Nanobody mutations against an AraC-type domain

The target was an AraC-type arabinose-binding/dimerisation domain-containing protein.

Target sequence: MIKAYKLYTDADGNSRVATGYVPDRKNLDTYQLEFKETPSPASYDWHTAPFLQYVLTLTGTLEFTTSTGEVFIIQPGDVLLAADLTGKGHKWRLLDEHPWKRAYVRLRNLEDASFMEDETAP

Starting nanobody, numbered sequentially along the chain: QVQLVESGGGLVQAGGSLRLSCAASGFDVSINIMAWYRQAPGKQRELVAAITPSGHTFYADFVKGRFTISRGNAKNTVYLQMNSLSVEDTAVYYCATLIKTRTGLYKRYWGQGTQVTVSS

Structure prediction before any mutation:
């Protein structure tokens, strides 16, 4: 099991976060890979995900905040499914002297992500 | 019960130094992200410095090498050493932490703040 987070837009237009995992040894249909680097210090104010995509973090520690005030931390090796394509969006801040280095893996459809949400809720 | 208690603020002349302390209880500073924020009158609260459990640090651009965040393992305490202070550093300084909840999300906790006043 590989732990993952999903950002999504709820019925009220808020970005929310779910915790879950991606399945081991399952092929996923993807269409584009982009590597990106952002030097420290850095932050990005309220925005939506520009594409339906997995974000695979290689370096850096980030604080993410949803439009409802939920907070989660992305560290090296963490998997994020960015699916909040509309609404109020999320923001992030790099909390590390090292750059945020990551891969974006774009998906055509949400079902192609095979994200499995945890049943545990607050 | 999570508590953060700041101390070490006060009045200091420009060019001077202060060391802020944040005594933590109800959680372990060594395994949580710890941070200092500040808020000047009429301004938004802004991040000053952060330290991760692995010891990686972050400093806002305005710090310019003047401040140092650190942890004291034995006292469950986080420090902010502030050097070369200027009037623009006048603010209430807050200690903060992010603590992981049962769902794997984080909750932010704040101290009550300590006033730093830099006179010219």
């Amino acid at each position: 099991m590989i732990k993952a987070y999903k950002l999504y837009t709820d019925a009220d237009g808020n970005s929310r976060v779910a915790t879950g995992y991606v399945p081991d040894r399952k092929n996923l249909d993807t269409y584009q890979l982009e590597f990106k680097e952002t030097p420290s210090p850095a932050s990005y104010d309220w925005h939506t995900a520009p594409f339906l995509q997995y974000v695979l973090t290689l370096t850096g520690t980030l604080e993410f905040t949803t439009s409802t005030g939920e907070v989660f931390i992305i560290q090296p090796g963490d998997v994020l499914l960015a699916a909040d394509l509309t609404g109020k969006g999320h923001k992030w801040r790099l909390l590390d002297e090292h750059p945020w280095k990551r891969a974006y893996v774009r998906l055509r459809n949400l079902e192609d992500a095979s994200f499995m949400e945890d049943e545990t809720a607050p | 019960q999570v508590q953060l208690v700041e101390s070490g603020g006060g009045l200091v002349q420009a060019g001077g130094s202060l060391r802020l302390s944040c005594a933590a209880s109800g959680f372990d500073v060594s395994i949580n992200i710890m941070a200092w924020y500040r808020q000047a009158p009429g301004k938004q609260r802004e991040l000053v410095a952060a330290i991760t459990p692995s010891g990686h640090t972050f400093y806002a651009d305005f710090v310019k090498g003047r401040f140092t965040i650190s942890r004291g393992n034995a006292k469950n305490t986080v420090y902010l050493q502030m050097n070369s202070l200027s009037v623009e550093d006048t603010a209430v300084y807050y200690c903060a932490t992010l603590i992981k909840t049962r769902t794997g999300l984080y909750k932010r906790y704040w101290g009550q703040g300590t006033q730093v006043t830099v006179s010219s």

Every structure and outcome here reflects what a prediction model made of the interface, and none was measured at the bench.

The first mutant, L98->Y in the nanobody's CDR3, ranked far lower than the starting design. The leucine had rested against E63, on a strand of the target, and with tyrosine the model could no longer place the nanobody reliably. The longer, rigid ring probably did not fit the space that leucine occupied.

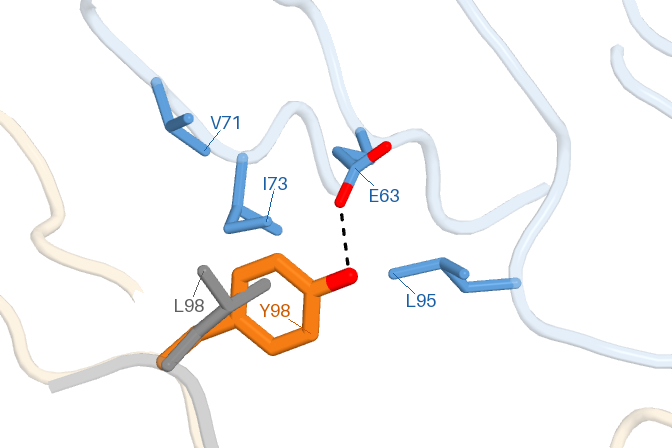
L98->Y near target E63, V71, I73 and L95, with the old side chain in gray, the new one in orange and target residues in blue. In every panel, a dashed line is a polar contact in that particular model; some don't hold up in repeat predictions, and the text doesn't count them.

With G104->S, also in CDR3, predicted affinity fell sharply. The glycine had only grazed target Y5, yet the serine mutant had no dependable docked structure. Glycine can matter for the room it leaves or the backbone angles it allows, and either could have applied here.

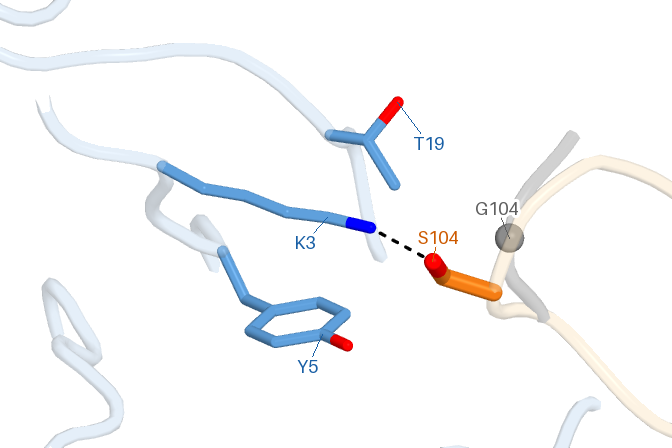
G104->S with target K3, Y5 and T19.

G104->V likewise made the nanobody far less likely to bind, by the model. The light touch on target Y5 again gave way to an uncertain binding mode. Since a small polar side chain and a branched hydrophobic one fared alike, the likely problem was having a side chain there at all.

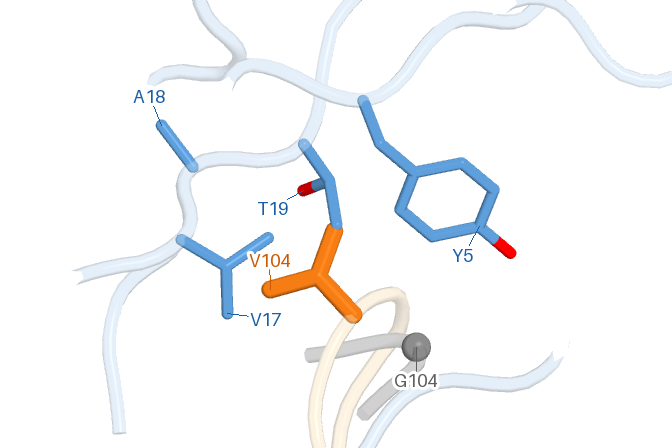
G104->V laid onto the earlier design's pose, beside target Y5, V17, A18 and T19.

One residue earlier, T103->M was expected to be a much weaker binder than the start. The threonine had made a backbone-mediated hydrogen bond with target T19 and lain against target A121. Methionine gave no trustworthy complex to inspect, but the short, branched threonine may have helped hold the loop in shape for that bond.

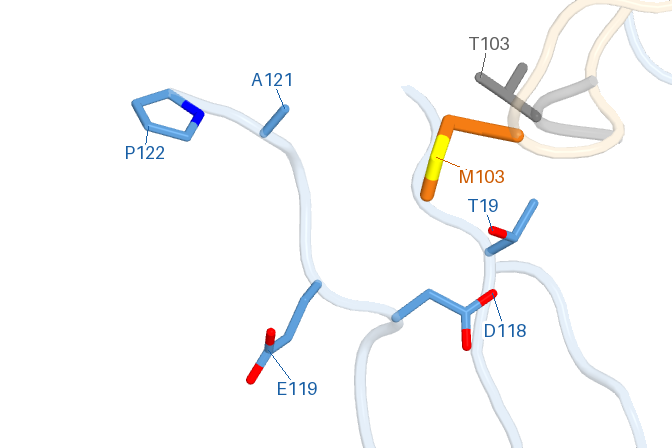
T103->M among target T19, D118, E119, A121 and P122.

The double mutant H56->R/T103->L ranked far below the start, which remained the running best. H56, in CDR2, had leaned on target loop residues D96 and H98, while T103 had engaged target T19 and A121. The model found no convincing arrangement for the mutant. The methionine result cast suspicion on losing T103, but the two mutations could not be separated.

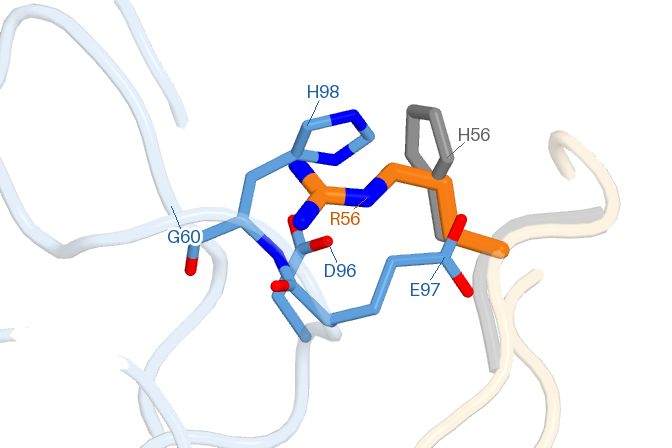
H56->R laid onto the earlier design's pose, with target G60, D96, E97 and H98.

H56->S on its own raised predicted affinity and became the running best. Where histidine had pressed against target D96 and H98, serine hardly reached them, so added contact did not explain the gain. A small polar residue may simply have been easier to accommodate beside this acidic loop.

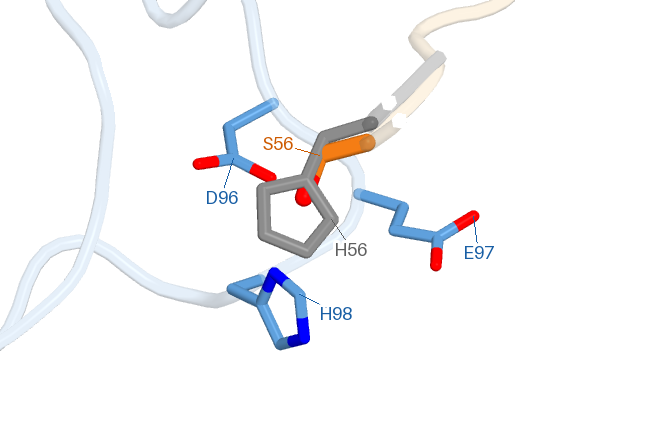
H56->S beside target D96, E97 and H98.

On that background, T52->Y in CDR2 was much less likely to bind, by the model, and was dropped. Threonine had sat next to target T61, whereas tyrosine left the nanobody's position unresolved. A large aromatic ring may have been more than the gap between CDR2 and the target loops could take.

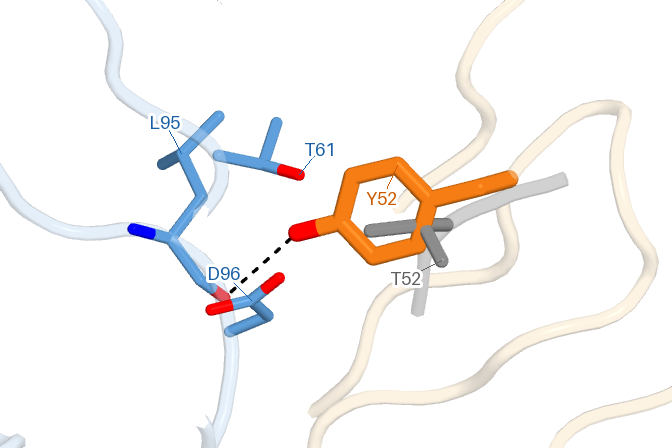
T52->Y with target T61, L95 and D96.

F58->V, further along CDR2, ranked far higher and joined S56 in the running best. Phenylalanine had contacted target P41, L95 and D96. Valine kept the hydrophobic partners, P41 and L95, and let go of the aspartate, while the nanobody's S56 gained a hydrogen bond to the backbone of target E97. The smaller side chain plausibly let CDR2 settle more snugly against the target loop.

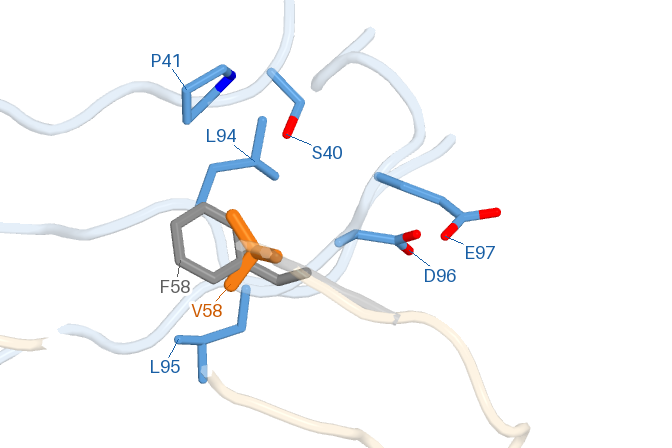
F58->V near target P41, L95, D96 and E97.

Predicted affinity fell steeply with V58->L, so valine stayed. Leucine still met target P41 and L95, but it reached D96 as phenylalanine had, and the nanobody's S56 lost its hydrogen bonds to target D96 and the E97 backbone. All three residues tried at 58 were hydrophobic, which pointed to size and shape: the two longer ones seemed to prop the loops apart at a neighbour's expense.

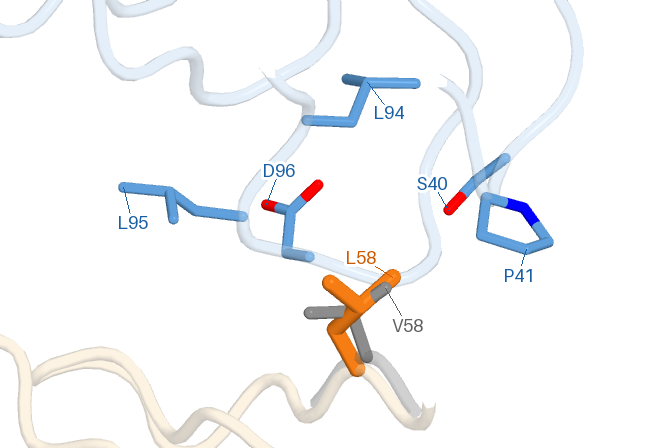
V58->L near target S40, P41, L94, L95 and D96.

Back in CDR3, L105->Q/Y106->W was expected to be a far weaker binder than the running best. L105 had lain against target V17 and E70. Y106 had paired its backbone with that of target V71 and covered the strand from V71 through F72 to I73. The mutant could not be docked with confidence, and either added polarity at 105 or added bulk at 106 could have been responsible.

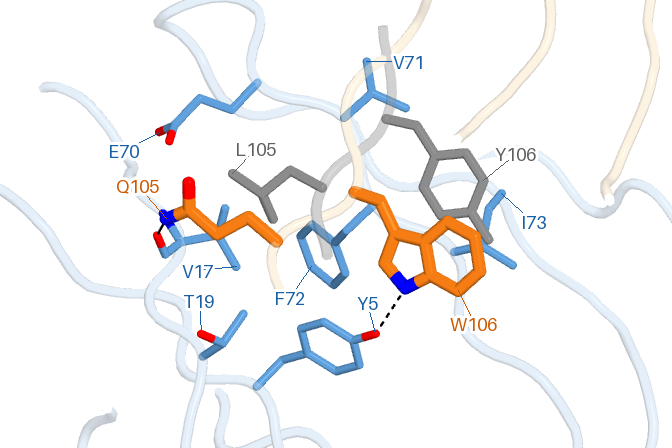
L105->Q/Y106->W with target V17, E70, V71, F72 and I73.

The CDR1 mutation I33->T ranked far lower too. Isoleucine had bridged target I73 and L95, and with threonine no well-defined complex emerged. Threonine keeps the branched shape but is smaller and carries a hydroxyl, so it was probably a poor match for those two aliphatic side chains.

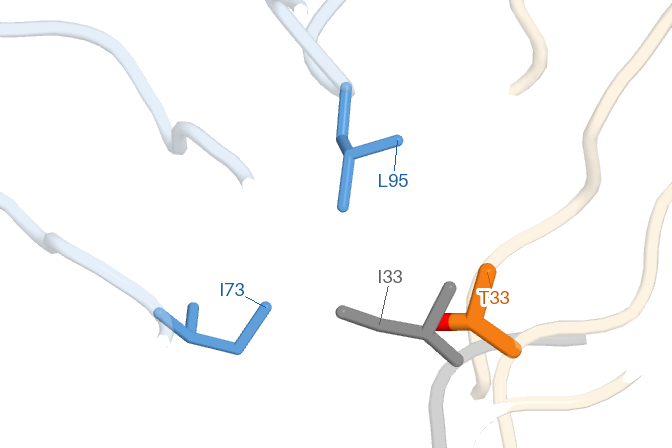
I33->T facing target I73 and L95.

T52->L/R108->Y was more likely to bind, by the model, and both mutations were carried forward. In the previous running best T52 had only brushed target T61 and L95; leucine packed against both and against D96, apparently fitting where tyrosine had not. In CDR3, the salt bridge from R108 to target E63 gave way to a tyrosine that hydrogen-bonded to the glutamate and lay against it. Elsewhere on the nanobody, framework Y37 gained a hydrogen bond and packing with target R93, S56 came to rest on target E97, and L98 lost touch with target E63. Neither mutation was tried alone, so the gain belonged to the pair.

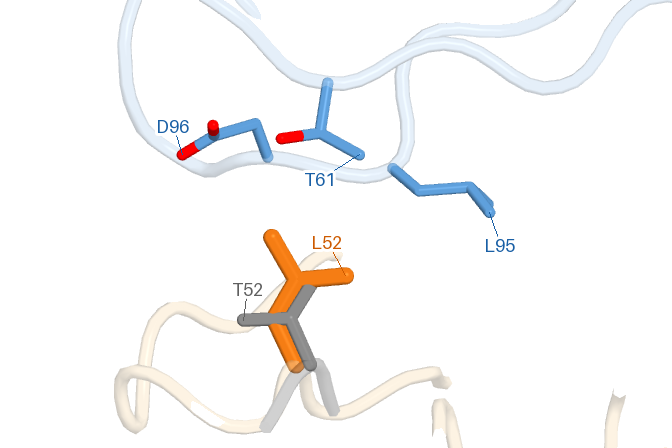
T52->L with target T61, L95 and D96.

Y106->F left predicted affinity essentially unchanged, and the running best kept its tyrosine. Phenylalanine preserved the main-chain hydrogen bond with target V71 and the contact with I73, but no longer packed against V71 and F72. That suggested the hydroxyl was dispensable as long as the backbone pairing and a ring against I73 remained.

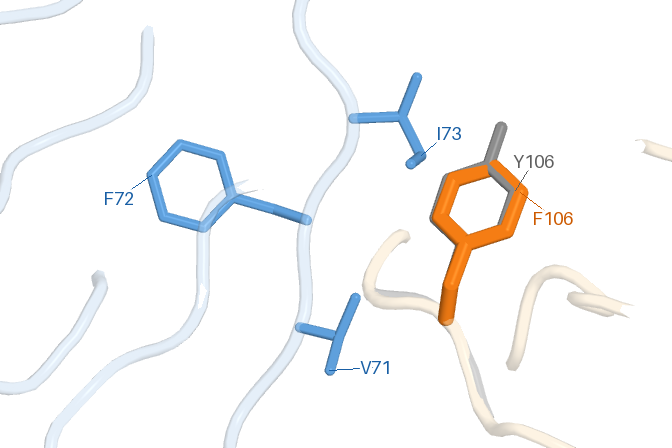
Y106->F along target V71, F72 and I73.

D28->T, in CDR1, ranked about level with the running best and was not kept. Neither residue made a persistent contact with the target, which probably explained why removing the charge mattered so little.

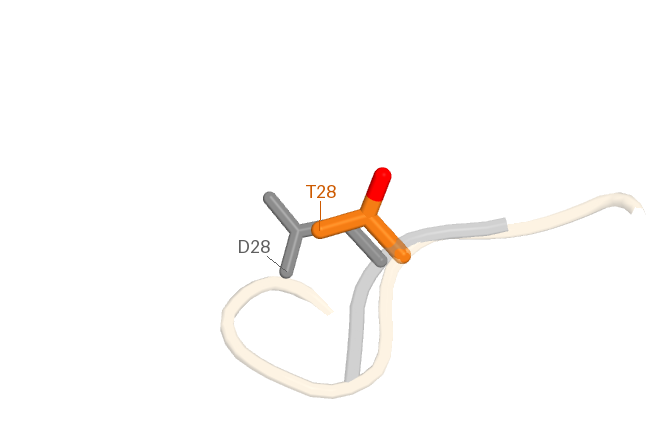
D28->T, with no target residue close enough to be drawn.

S56->H/T57->K was expected to be a weaker binder than the running best. The restored histidine hydrogen-bonded to target D96 and H98 and packed along D96 to H98, but lacked serine's bond to the E97 backbone. Lysine kept the backbone-mediated bonds to target E97, lost the one made by threonine's side chain, and formed no salt bridge in return. The result agreed with the earlier preference for serine at 56, although lysine may have contributed.

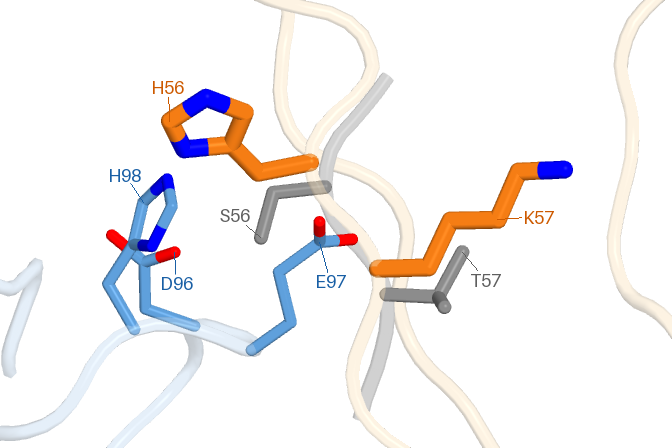
S56->H/T57->K beside target D96, E97 and H98.

With L105->I, predicted affinity fell, and leucine was retained. It had sat firmly against target V17 and E70, while isoleucine only skimmed those two and V71. Because the residues are isomers, shape was the likely cause: branching nearer the backbone seemed to leave less of the side chain against the target.

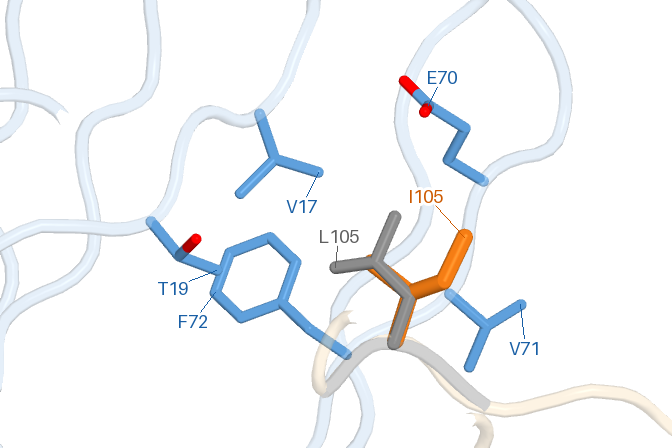
L105->I near target V17, E70 and V71.

The best design overall was therefore T52->L/H56->S/F58->V/R108->Y, which ranked far higher than the start and had a confidently predicted interface.

Its sequence: QVQLVESGGGLVQAGGSLRLSCAASGFDVSINIMAWYRQAPGKQRELVAAILPSGSTVYADFVKGRFTISRGNAKNTVYLQMNSLSVEDTAVYYCATLIKTRTGLYKYYWGQGTQVTVSS

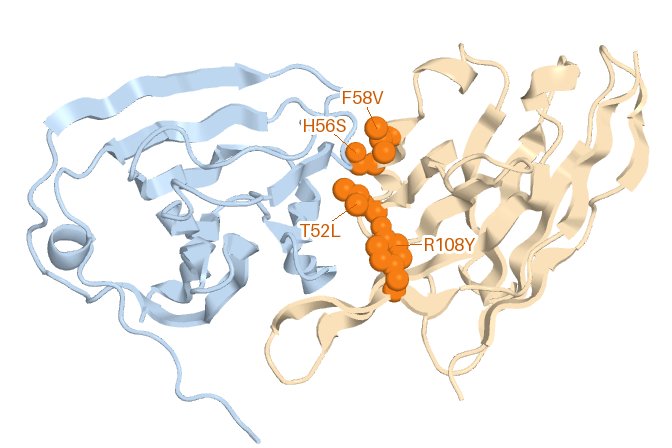
The whole final complex, with the target in pale blue, the nanobody in pale orange and the side chains that differ from the start as orange spheres.

Taken together, the predictions favored a binder that held both the target's L95 to H98 loop and its E70 to I73 strand. Against the loop, they preferred a compact CDR2: small hydroxyl-bearing residues at 56 and 57 to hydrogen-bond with target D96 and E97, and a short hydrophobic valine at 58 against target P41 and L95. Leucine at 52 was favored in combination with tyrosine at 108, which engaged target E63. The nanobody's aliphatic I33 linked loop and strand, and its framework Y37 and L47 met target R93. Along the strand, the model favored leucine at 105 and either tyrosine or phenylalanine at 106, with the backbone paired to target V71.

The predictions argued against tyrosine at 52 or 98, side chains longer than valine at 58, a polar residue at 33, isoleucine at 105, and replacing T103 or G104, which may have shaped CDR3. Extra contact was not enough by itself: at 56 and 58, the model preferred the smaller residues, which together allowed a hydrogen bond from the binder's serine to the target's backbone.